The target was a surface-adhesin E family protein from Novosphingobium sp.

Target sequence: MRIIKILAAAAVLQLCLAQPALADEPNWVRVTNSDNGESEHWIDSTSLKRKGDLVSYRERAEINDSDTDWASVIAFSQINCKTSMVHPVQLNITYTNGKSETVDNPDPEDWNAIEPDSVGSDIRDYVCKS

Starting nanobody, numbered sequentially along the chain: EVQLVESGGGQVETGGSLRLSCQASGSVPFISRMAWFRQRPGKEREFVATIKIESGGTTYGSSVKGRFTISRDNAKSTVYLQMNSLKPEDTAVYYCYAKYLYIESWGQGTQVTVSS

Predicted starting complex, target first:
Amino acid sequence: MRIIKILAAAAVLQLCLAQPALADEPNWVRVTNSDNGESEHWIDSTSLKRKGDLVSYRERAEINDSDTDWASVIAFSQINCKTSMVHPVQLNITYTNGKSETVDNPDPEDWNAIEPDSVGSDIRDYVCKS
Amino acid sequence: EVQLVESGGGQVETGGSLRLSCQASGSVPFISRMAWFRQRPGKEREFVATIKIESGGTTYGSSVKGRFTISRDNAKSTVYLQMNSLKPEDTAVYYCYAKYLYIESWGQGTQVTVSS
Repeated sequence: MRIIKILAAAAVLQLCLAQPALADEPNWVRVTNSDNGESEHWIDSTSLKRKGDLVSYRERAEINDSDTDWASVIAFSQINCKTSMVHPVQLNITYTNGKSETVDNPDPEDWNAIEPDSVGSDIRDYVCKS
Repeated sequence: EVQLVESGGGQVETGGSLRLSCQASGSVPFISRMAWFRQRPGKEREFVATIKIESGGTTYGSSVKGRFTISRDNAKSTVYLQMNSLKPEDTAVYYCYAKYLYIESWGQGTQVTVSS
């Protein structure tokens, strides 16, 4: 009985959230994994926003790296498809203990060159062609 | 971007000690781990020690375990490498490393020379 009331409240909440992109289901497309197998990378194909040479997108990384406390990350990033530069804007980090936090990039000019034959270049090829 | 600046290298006799420092700047909250690598003359760059930023958990290369200690001061965005019981085979350029999402950042390196 109490579970039914919780489900009804969740249905109302989902109806209230049907308008923004948060209510939309992401479409995670697996794009690449690191050469050493320590991370797997998906792009939310519904998140791509193109403005000139810039593409904004969400990435999900699943991390199997015993040298970090990070278990997974949802990253909001921008790529300049002309210059091949990436700007990570915000991370939602899930730690191996199950806790999460959201961290903003303190540097609005943090553009990083994308190395050839890398996770970054596979992501660029996907988002800049999509 | 993350910039890494090493300091504390120099010359020391066998059995001596040195402490290296590496200060990070830039997008520091995005760093998941920091590490030390070294390149001995004529050799490829090799792993020395790593530290997890959140938990402080550490891992060491077999050739330095028990002699070297990695530590961090998160308030100063700095990691240290305390090197004790130094041997001539520890002579190398020591590089600071940070992992920043899937991007790797390297310092310019600091020379450590251990004389007989």

All structures and binding effects described here were computed, and none was measured at the bench.

The first mutant combined p.Ser27Asp, p.Lys52Tyr and p.Ile103Leu, and was strongly disfavored by the calculation. In the parent, binder Ser27 in CDR1 hydrogen-bonded to target Asn105 and Asp110, Lys52 in CDR2 lay along the target's acidic Ser66–Asp69 loop, and Ile103 in CDR3 touched target Asn112. The mutant could not be placed reliably. Adding a negative charge beside Asp110 and removing a positive one from the loop were both plausible causes.

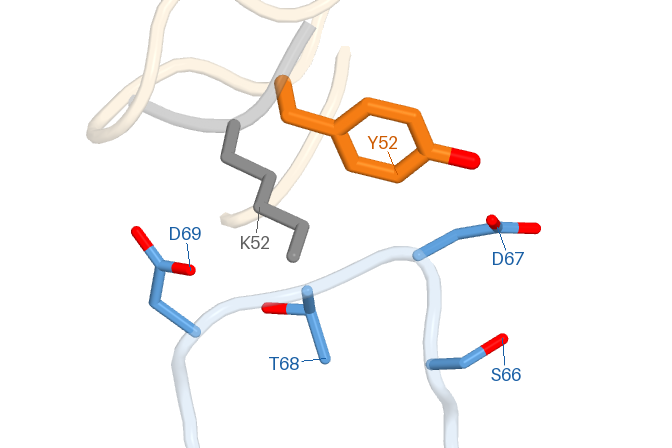
The p.Lys52Tyr change beside target Ser66, Asp67, Thr68 and Asp69, with the old side chain gray, the new one orange and target residues blue. Here and below, any dashes link polar atoms that lie close in one sampled model; only those that persist from model to model count as bonds in the text.

With p.Ser55Tyr in CDR2, predicted binding was essentially unchanged, and the parent was kept. The tyrosine preserved the backbone hydrogen bond to target Asp69 but gave up serine's side-chain bond to it. New contact with target Tyr95 and a hydrogen bond to Asn97 apparently compensated.

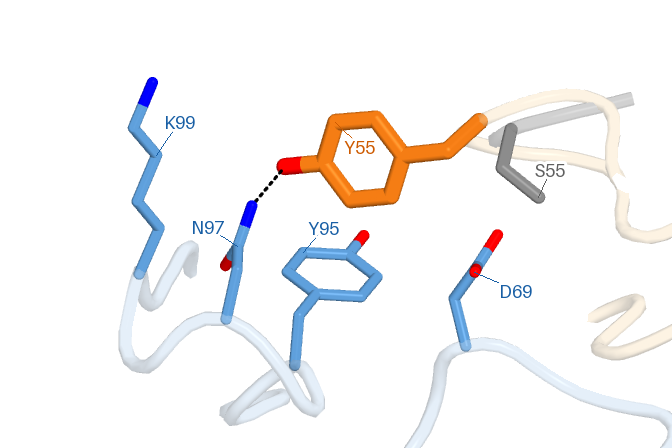
The p.Ser55Tyr change with target Asp69, Tyr95 and Asn97.

Next door, p.Glu54Tyr was predicted to be beneficial, and this mutant became the parent. The glutamate had hydrogen-bonded to target Tyr95 but sat close to the like charge of target Glu101. Tyrosine still rested against Asp69 and Tyr95, and the position gained a backbone hydrogen bond to Asp69. Relief of repulsion probably helped, even though binder Arg33 lost its salt bridge to target Asp67.

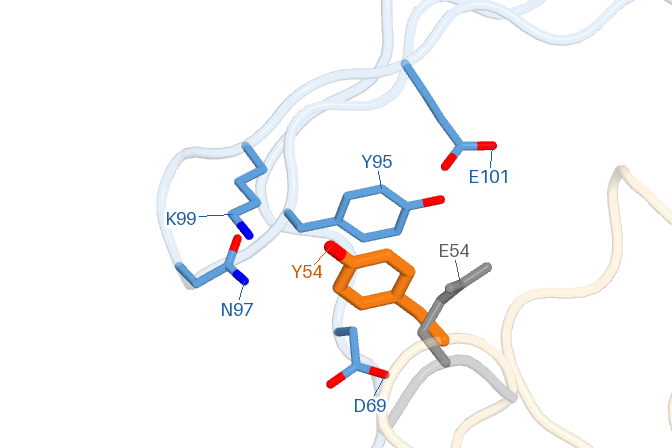
The p.Glu54Tyr change with target Asp69, Tyr95 and Glu101.

Together, p.Ser27Asn, p.Tyr54Ile and p.Thr59Asp were far inferior to the new parent by the score. Asn27 kept the hydrogen bond to target Asn105 but not that to Asp110, and Asp59 in CDR2 brought a negative charge up to target Asp67. Ile54 reproduced the tyrosine's contacts, so suspicion fell mainly on the other two changes.

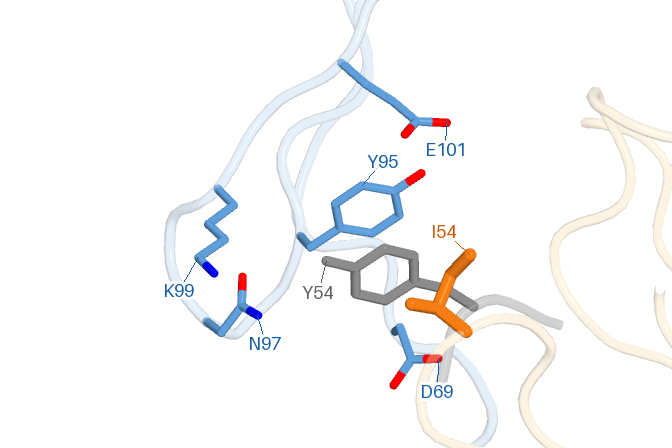
The p.Tyr54Ile change near target Asp69 and Tyr95.

A mutant carrying p.Phe30Tyr, p.Arg33Pro and p.Tyr100Arg showed reduced predicted binding. Phe30 in CDR1 had covered a largely nonpolar target patch including Pro88, Leu91 and Val103. Tyrosine shifted toward Trp70 and hydrogen-bonded to Asn105, while binder Ser27 lost its bonds. Pro33 abolished the salt bridge to target Asp65. Arg100 in CDR3 formed one with target Asp110, but that evidently could not rescue the combination.

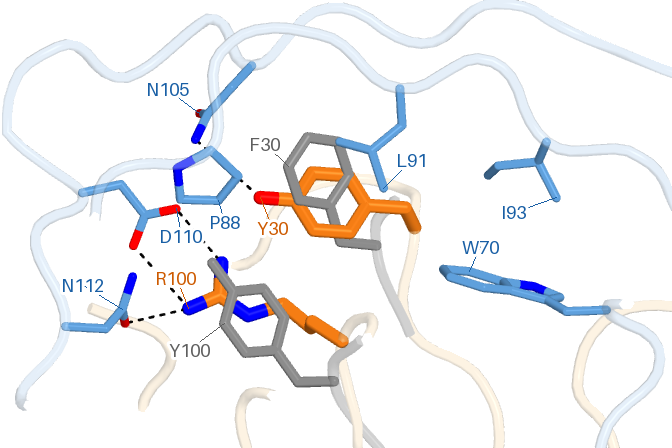
The p.Phe30Tyr and p.Tyr100Arg changes among target Trp70, Leu91, Asn105, Asp110 and Asn112.

The conservative p.Ser55Thr was predicted to be harmful. Threonine retained serine's hydrogen bonding to target Asp69, so the contacts offered no explanation. Since the larger tyrosine had been tolerated, branching near the backbone was a likelier problem than size.

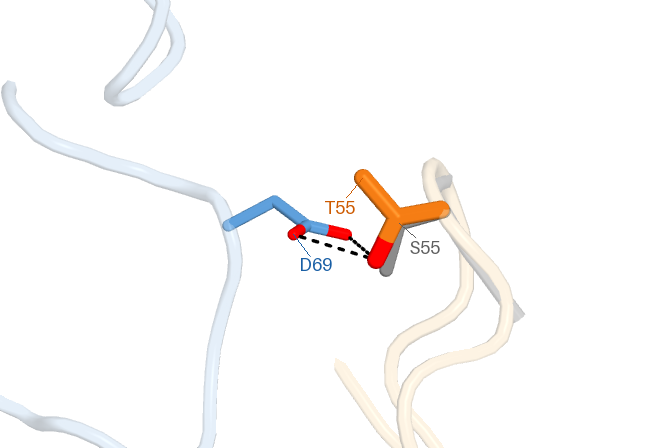
The p.Ser55Thr change beside target Asp69.

In CDR3, p.Leu101Gln was predicted to be severely deleterious. Leucine had nestled against target Trp70, Pro88 and Leu91, which glutamine only grazed. A polar amide presumably could not repay the cost of shedding water on this greasy surface.

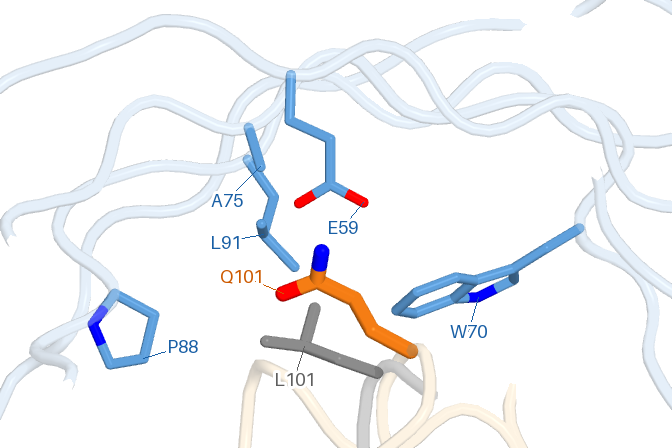
The p.Leu101Gln change facing target Trp70, Pro88 and Leu91.

When p.Ile31Ser, p.Arg33Glu and p.Tyr102Leu were introduced, predicted binding fell sharply. No trustworthy complex emerged, leaving only the parent's contacts to reason from. Binder Ile31 had merely brushed target Trp70, but Arg33 had paired with target Asp65, which glutamate would be expected to repel. Tyr102 in CDR3 had leaned on target His41 and helical Val119, Gly120 and Ile123, a surface leucine might cover less well.

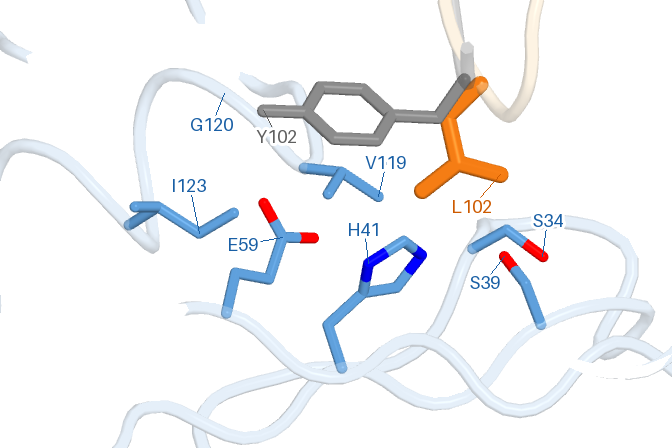
The p.Tyr102Leu change, laid onto the parent's pose, near target His41, Val119, Gly120 and Ile123.

The combination of p.Pro29Asp, p.Tyr100Trp and p.Ile103Phe was favored by the calculation and carried forward. Asp29 in CDR1 touched target Val103, where proline had met Pro106. Trp100 surrendered the tyrosine's hydrogen bonds to target Asp110 and Asn112. Phe103 reached target Val86 and Asn112, whereas isoleucine had by then lacked a steady partner. That added nonpolar contact was an attractive explanation, though no mutant isolated it.

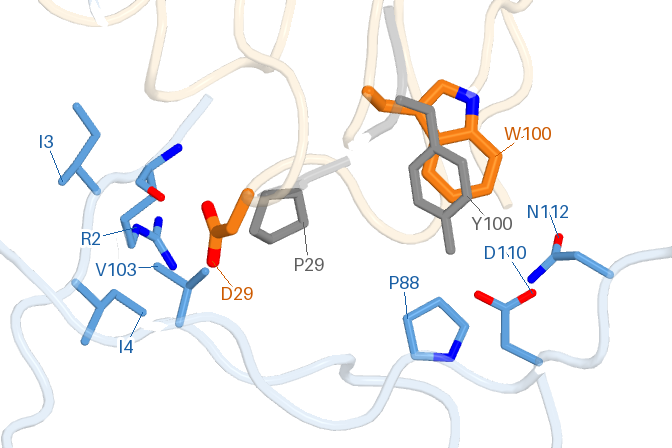
The p.Pro29Asp and p.Tyr100Trp changes with target Val103, Asp110 and Asn112.

On this parent, p.Lys52Gly reduced predicted binding. Lysine had hydrogen-bonded to the backbone of target Ser66 and stretched across Asp67, Thr68 and Asp69, while glycine kept only a glancing contact with Asp69. The acidic loop seemed to suit a long, positive side chain.

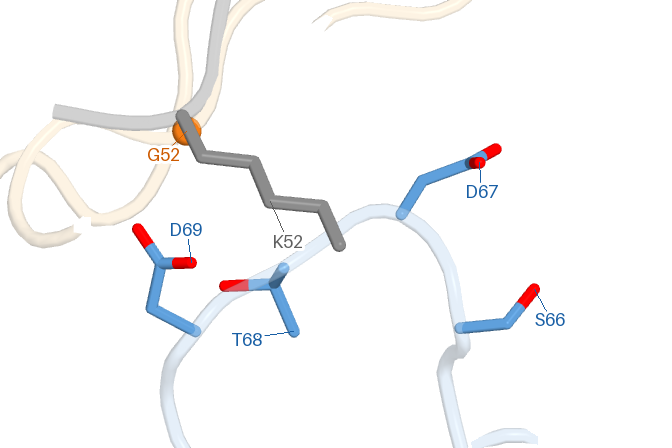
The p.Lys52Gly change along target Ser66 to Asp69.

The changes p.Phe30Tyr, p.Ser32Val and p.Lys52Leu were jointly predicted to be very harmful. The binder's placement became uncertain, so new contacts could not be read. Phe30 had occupied the target's Leu91 patch, Ser32 in CDR1 had abutted target Trp70, and Lys52 had held the acidic loop. Losing the lysine probably contributed, given the glycine result.

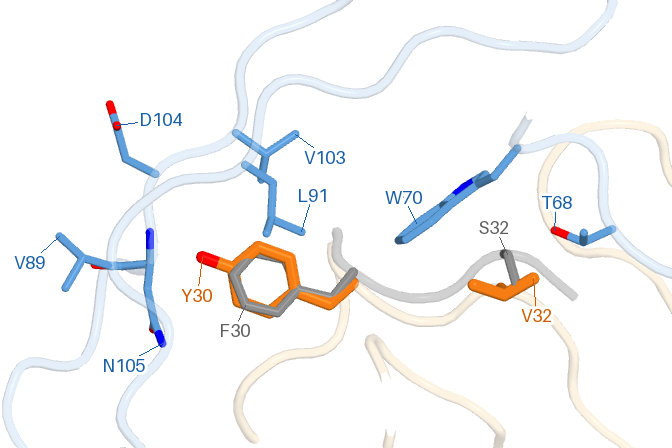
The p.Phe30Tyr and p.Ser32Val changes near target Trp70, Leu91 and Val103.

Combining p.Ser32Arg, p.Arg33Pro and p.Tyr54Ala gave a mutant greatly inferior by the score. Arg32 stayed against target Trp70 but did not inherit the Asp65 salt bridge that Pro33 gave up; binder Lys99 took it instead. Ala54 still touched target Tyr95 but let go of Asp69. A looser hold on the acidic loop was a reasonable interpretation.

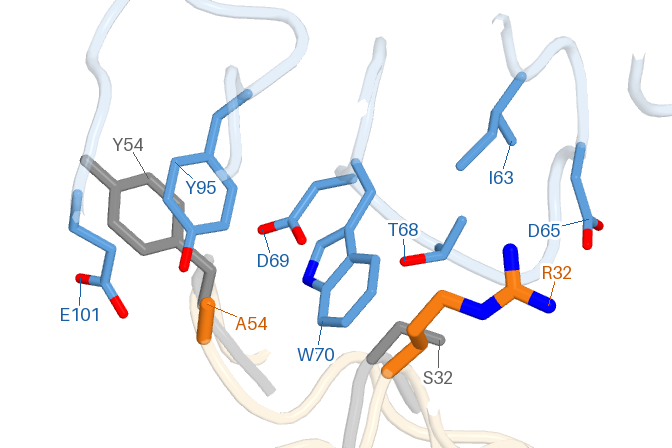
The p.Tyr54Ala and p.Ser32Arg changes with target Asp65, Asp69, Trp70 and Tyr95.

By itself, p.Ser32Asp was predicted to be about neutral and was not adopted. Aspartate maintained the contact with target Trp70 and added a hydrogen bond to Thr68. The cost of another negative charge near the acidic loop may have cancelled that gain.

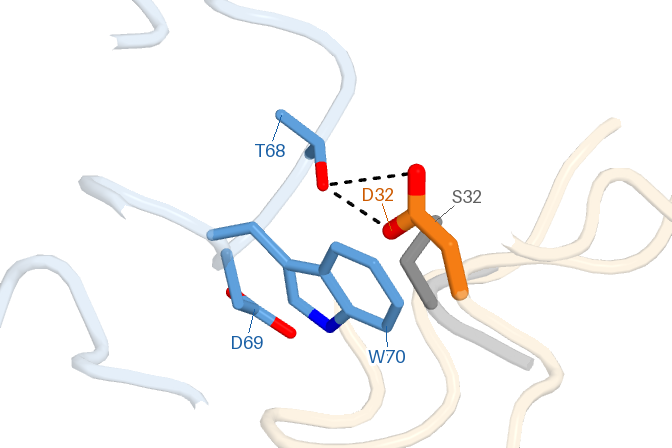
The p.Ser32Asp change beside target Thr68 and Trp70.

The calculation, given p.Asp29Tyr, disfavored it. Tyrosine exchanged target Val103 for Pro106, while binder Phe30 lost touch with target Asp104 and binder Phe103 with target Asn112. The bulky ring may have unsettled the binder's seating.

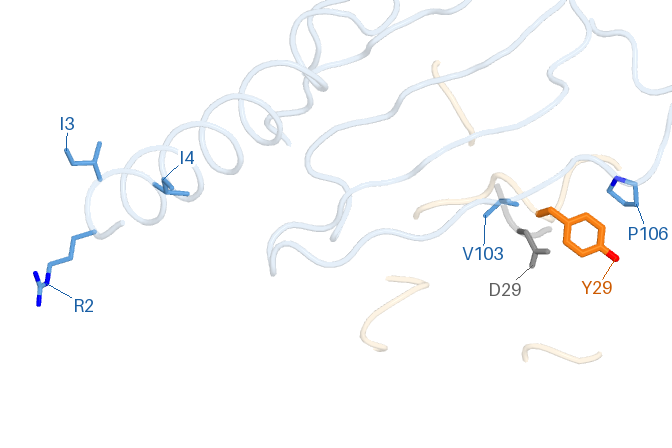
The p.Asp29Tyr change near target Val103 and Pro106.

With p.Arg33Lys, p.Ile53Asp and p.Tyr54Leu, predicted binding improved, and the mutant replaced the parent. Lys33 preserved the salt bridge to target Asp65, and Leu54 kept the tyrosine's contacts with Asp69 and Tyr95. Asp53 in CDR2 lay near target Asp69, an apparently unfavorable pairing. However, binder Ser32 gained a backbone hydrogen bond to target Thr68, and binder Thr50 and Thr59 engaged Asp67. A closer fit to the loop may have been responsible, but no single change could be credited.

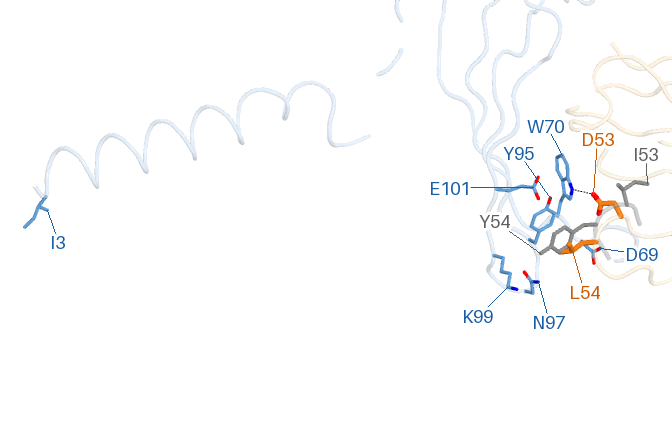
The p.Tyr54Leu and p.Ile53Asp changes with target Asp69 and Tyr95.

The set p.Ser32Lys, p.Lys52Asn and p.Gly56Tyr was predicted to be highly deleterious. Lys32 extended to target Ile63, Asn52 kept the lysine's contacts and added a hydrogen bond to target Asp69, and Tyr56 in CDR2 found no stable partner. These contacts did not account for the drop. Lost charge at position 52 or lost glycine flexibility could have mattered.

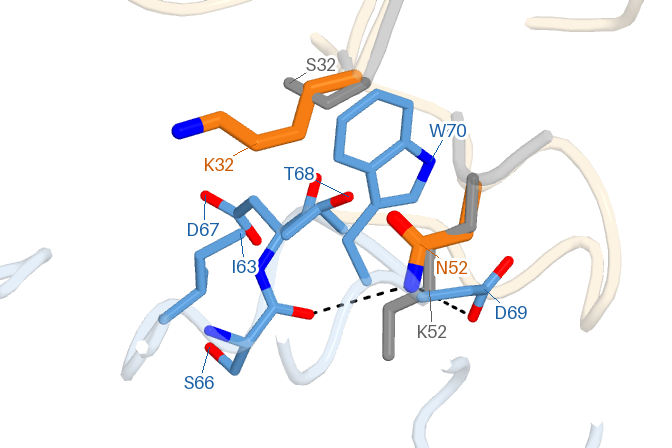
The p.Lys52Asn and p.Ser32Lys changes with target Ile63, Ser66 to Asp69, and Trp70.

In CDR1, p.Gly26Lys was inferior to the parent by the score. Glycine had only skimmed target Pro106, whereas lysine formed a salt bridge with Asp110. Neighboring binder Ser27, however, lost its hydrogen bonds to target Asn105 and Asp110, suggesting that the ion pair displaced something more valuable.

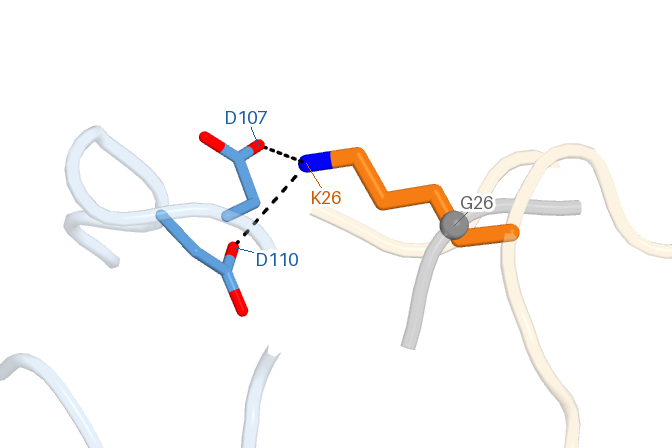
The p.Gly26Lys change near target Asp107 and Asp110.

A mutant with p.Ser32Ala, p.Leu54Gln and p.Leu101Asn was predicted to be harmful. Ala32 retained the contacts with target Thr68 and Trp70, and Gln54 added a hydrogen bond to target Tyr95. Asn101 loosened leucine's contact with target Pro88. It was the likeliest cause, since an amide there had already been costly alone.

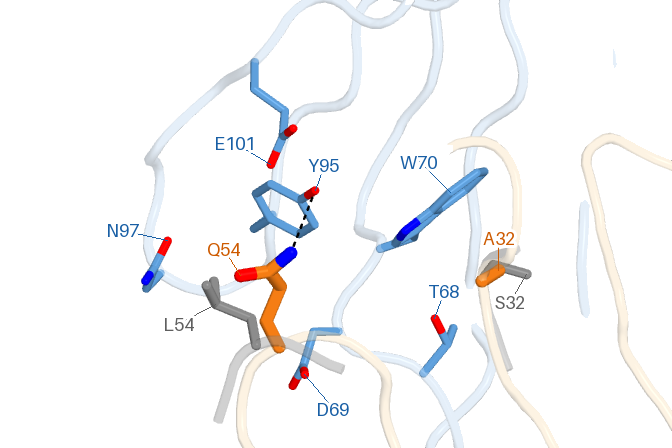
The p.Leu54Gln and p.Ser32Ala changes with target Thr68, Asp69, Trp70 and Tyr95.

The best design overall carried p.Pro29Asp, p.Arg33Lys, p.Ile53Asp, p.Glu54Leu, p.Tyr100Trp and p.Ile103Phe relative to the start. Its predicted binding was greatly improved, and its interface was modelled with confidence.

Final nanobody: EVQLVESGGGQVETGGSLRLSCQASGSVDFISKMAWFRQRPGKEREFVATIKDLSGGTTYGSSVKGRFTISRDNAKSTVYLQMNSLKPEDTAVYYCYAKWLYFESWGQGTQVTVSS

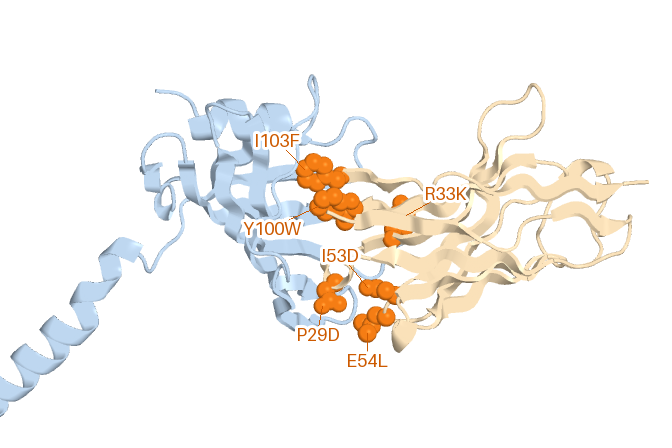
The whole final complex, with the target pale blue, the binder pale orange and side chains that differ from the start as orange spheres.

Overall, the predictions favored meeting the target's acidic Asp65–Asp69 loop with lysine at binder position 52, a positive residue at 33, and hydroxyl groups at 55 and 59. At 54, beside target Tyr95 and Glu101, they favored uncharged tyrosine or leucine. The nonpolar surface around target Pro88 and Leu91 suited binder Leu101 and Phe30, while binder Tyr102 covered the target helix and Phe103 reached Val86. Of those hydrophobic residues, only Leu101 was tested alone. Binder Ser27 appeared worth preserving for its bonds to target Asn105 and Asp110.

The predictions argued against an amide at binder position 101, glycine at 52, threonine at 55, tyrosine at 29 and lysine at 26. Acids near the target's carboxylates were suspect, although Asp32 and Asp53 were tolerated. A new hydrogen bond or salt bridge was no guarantee of better predicted binding, particularly when existing contacts were lost in exchange.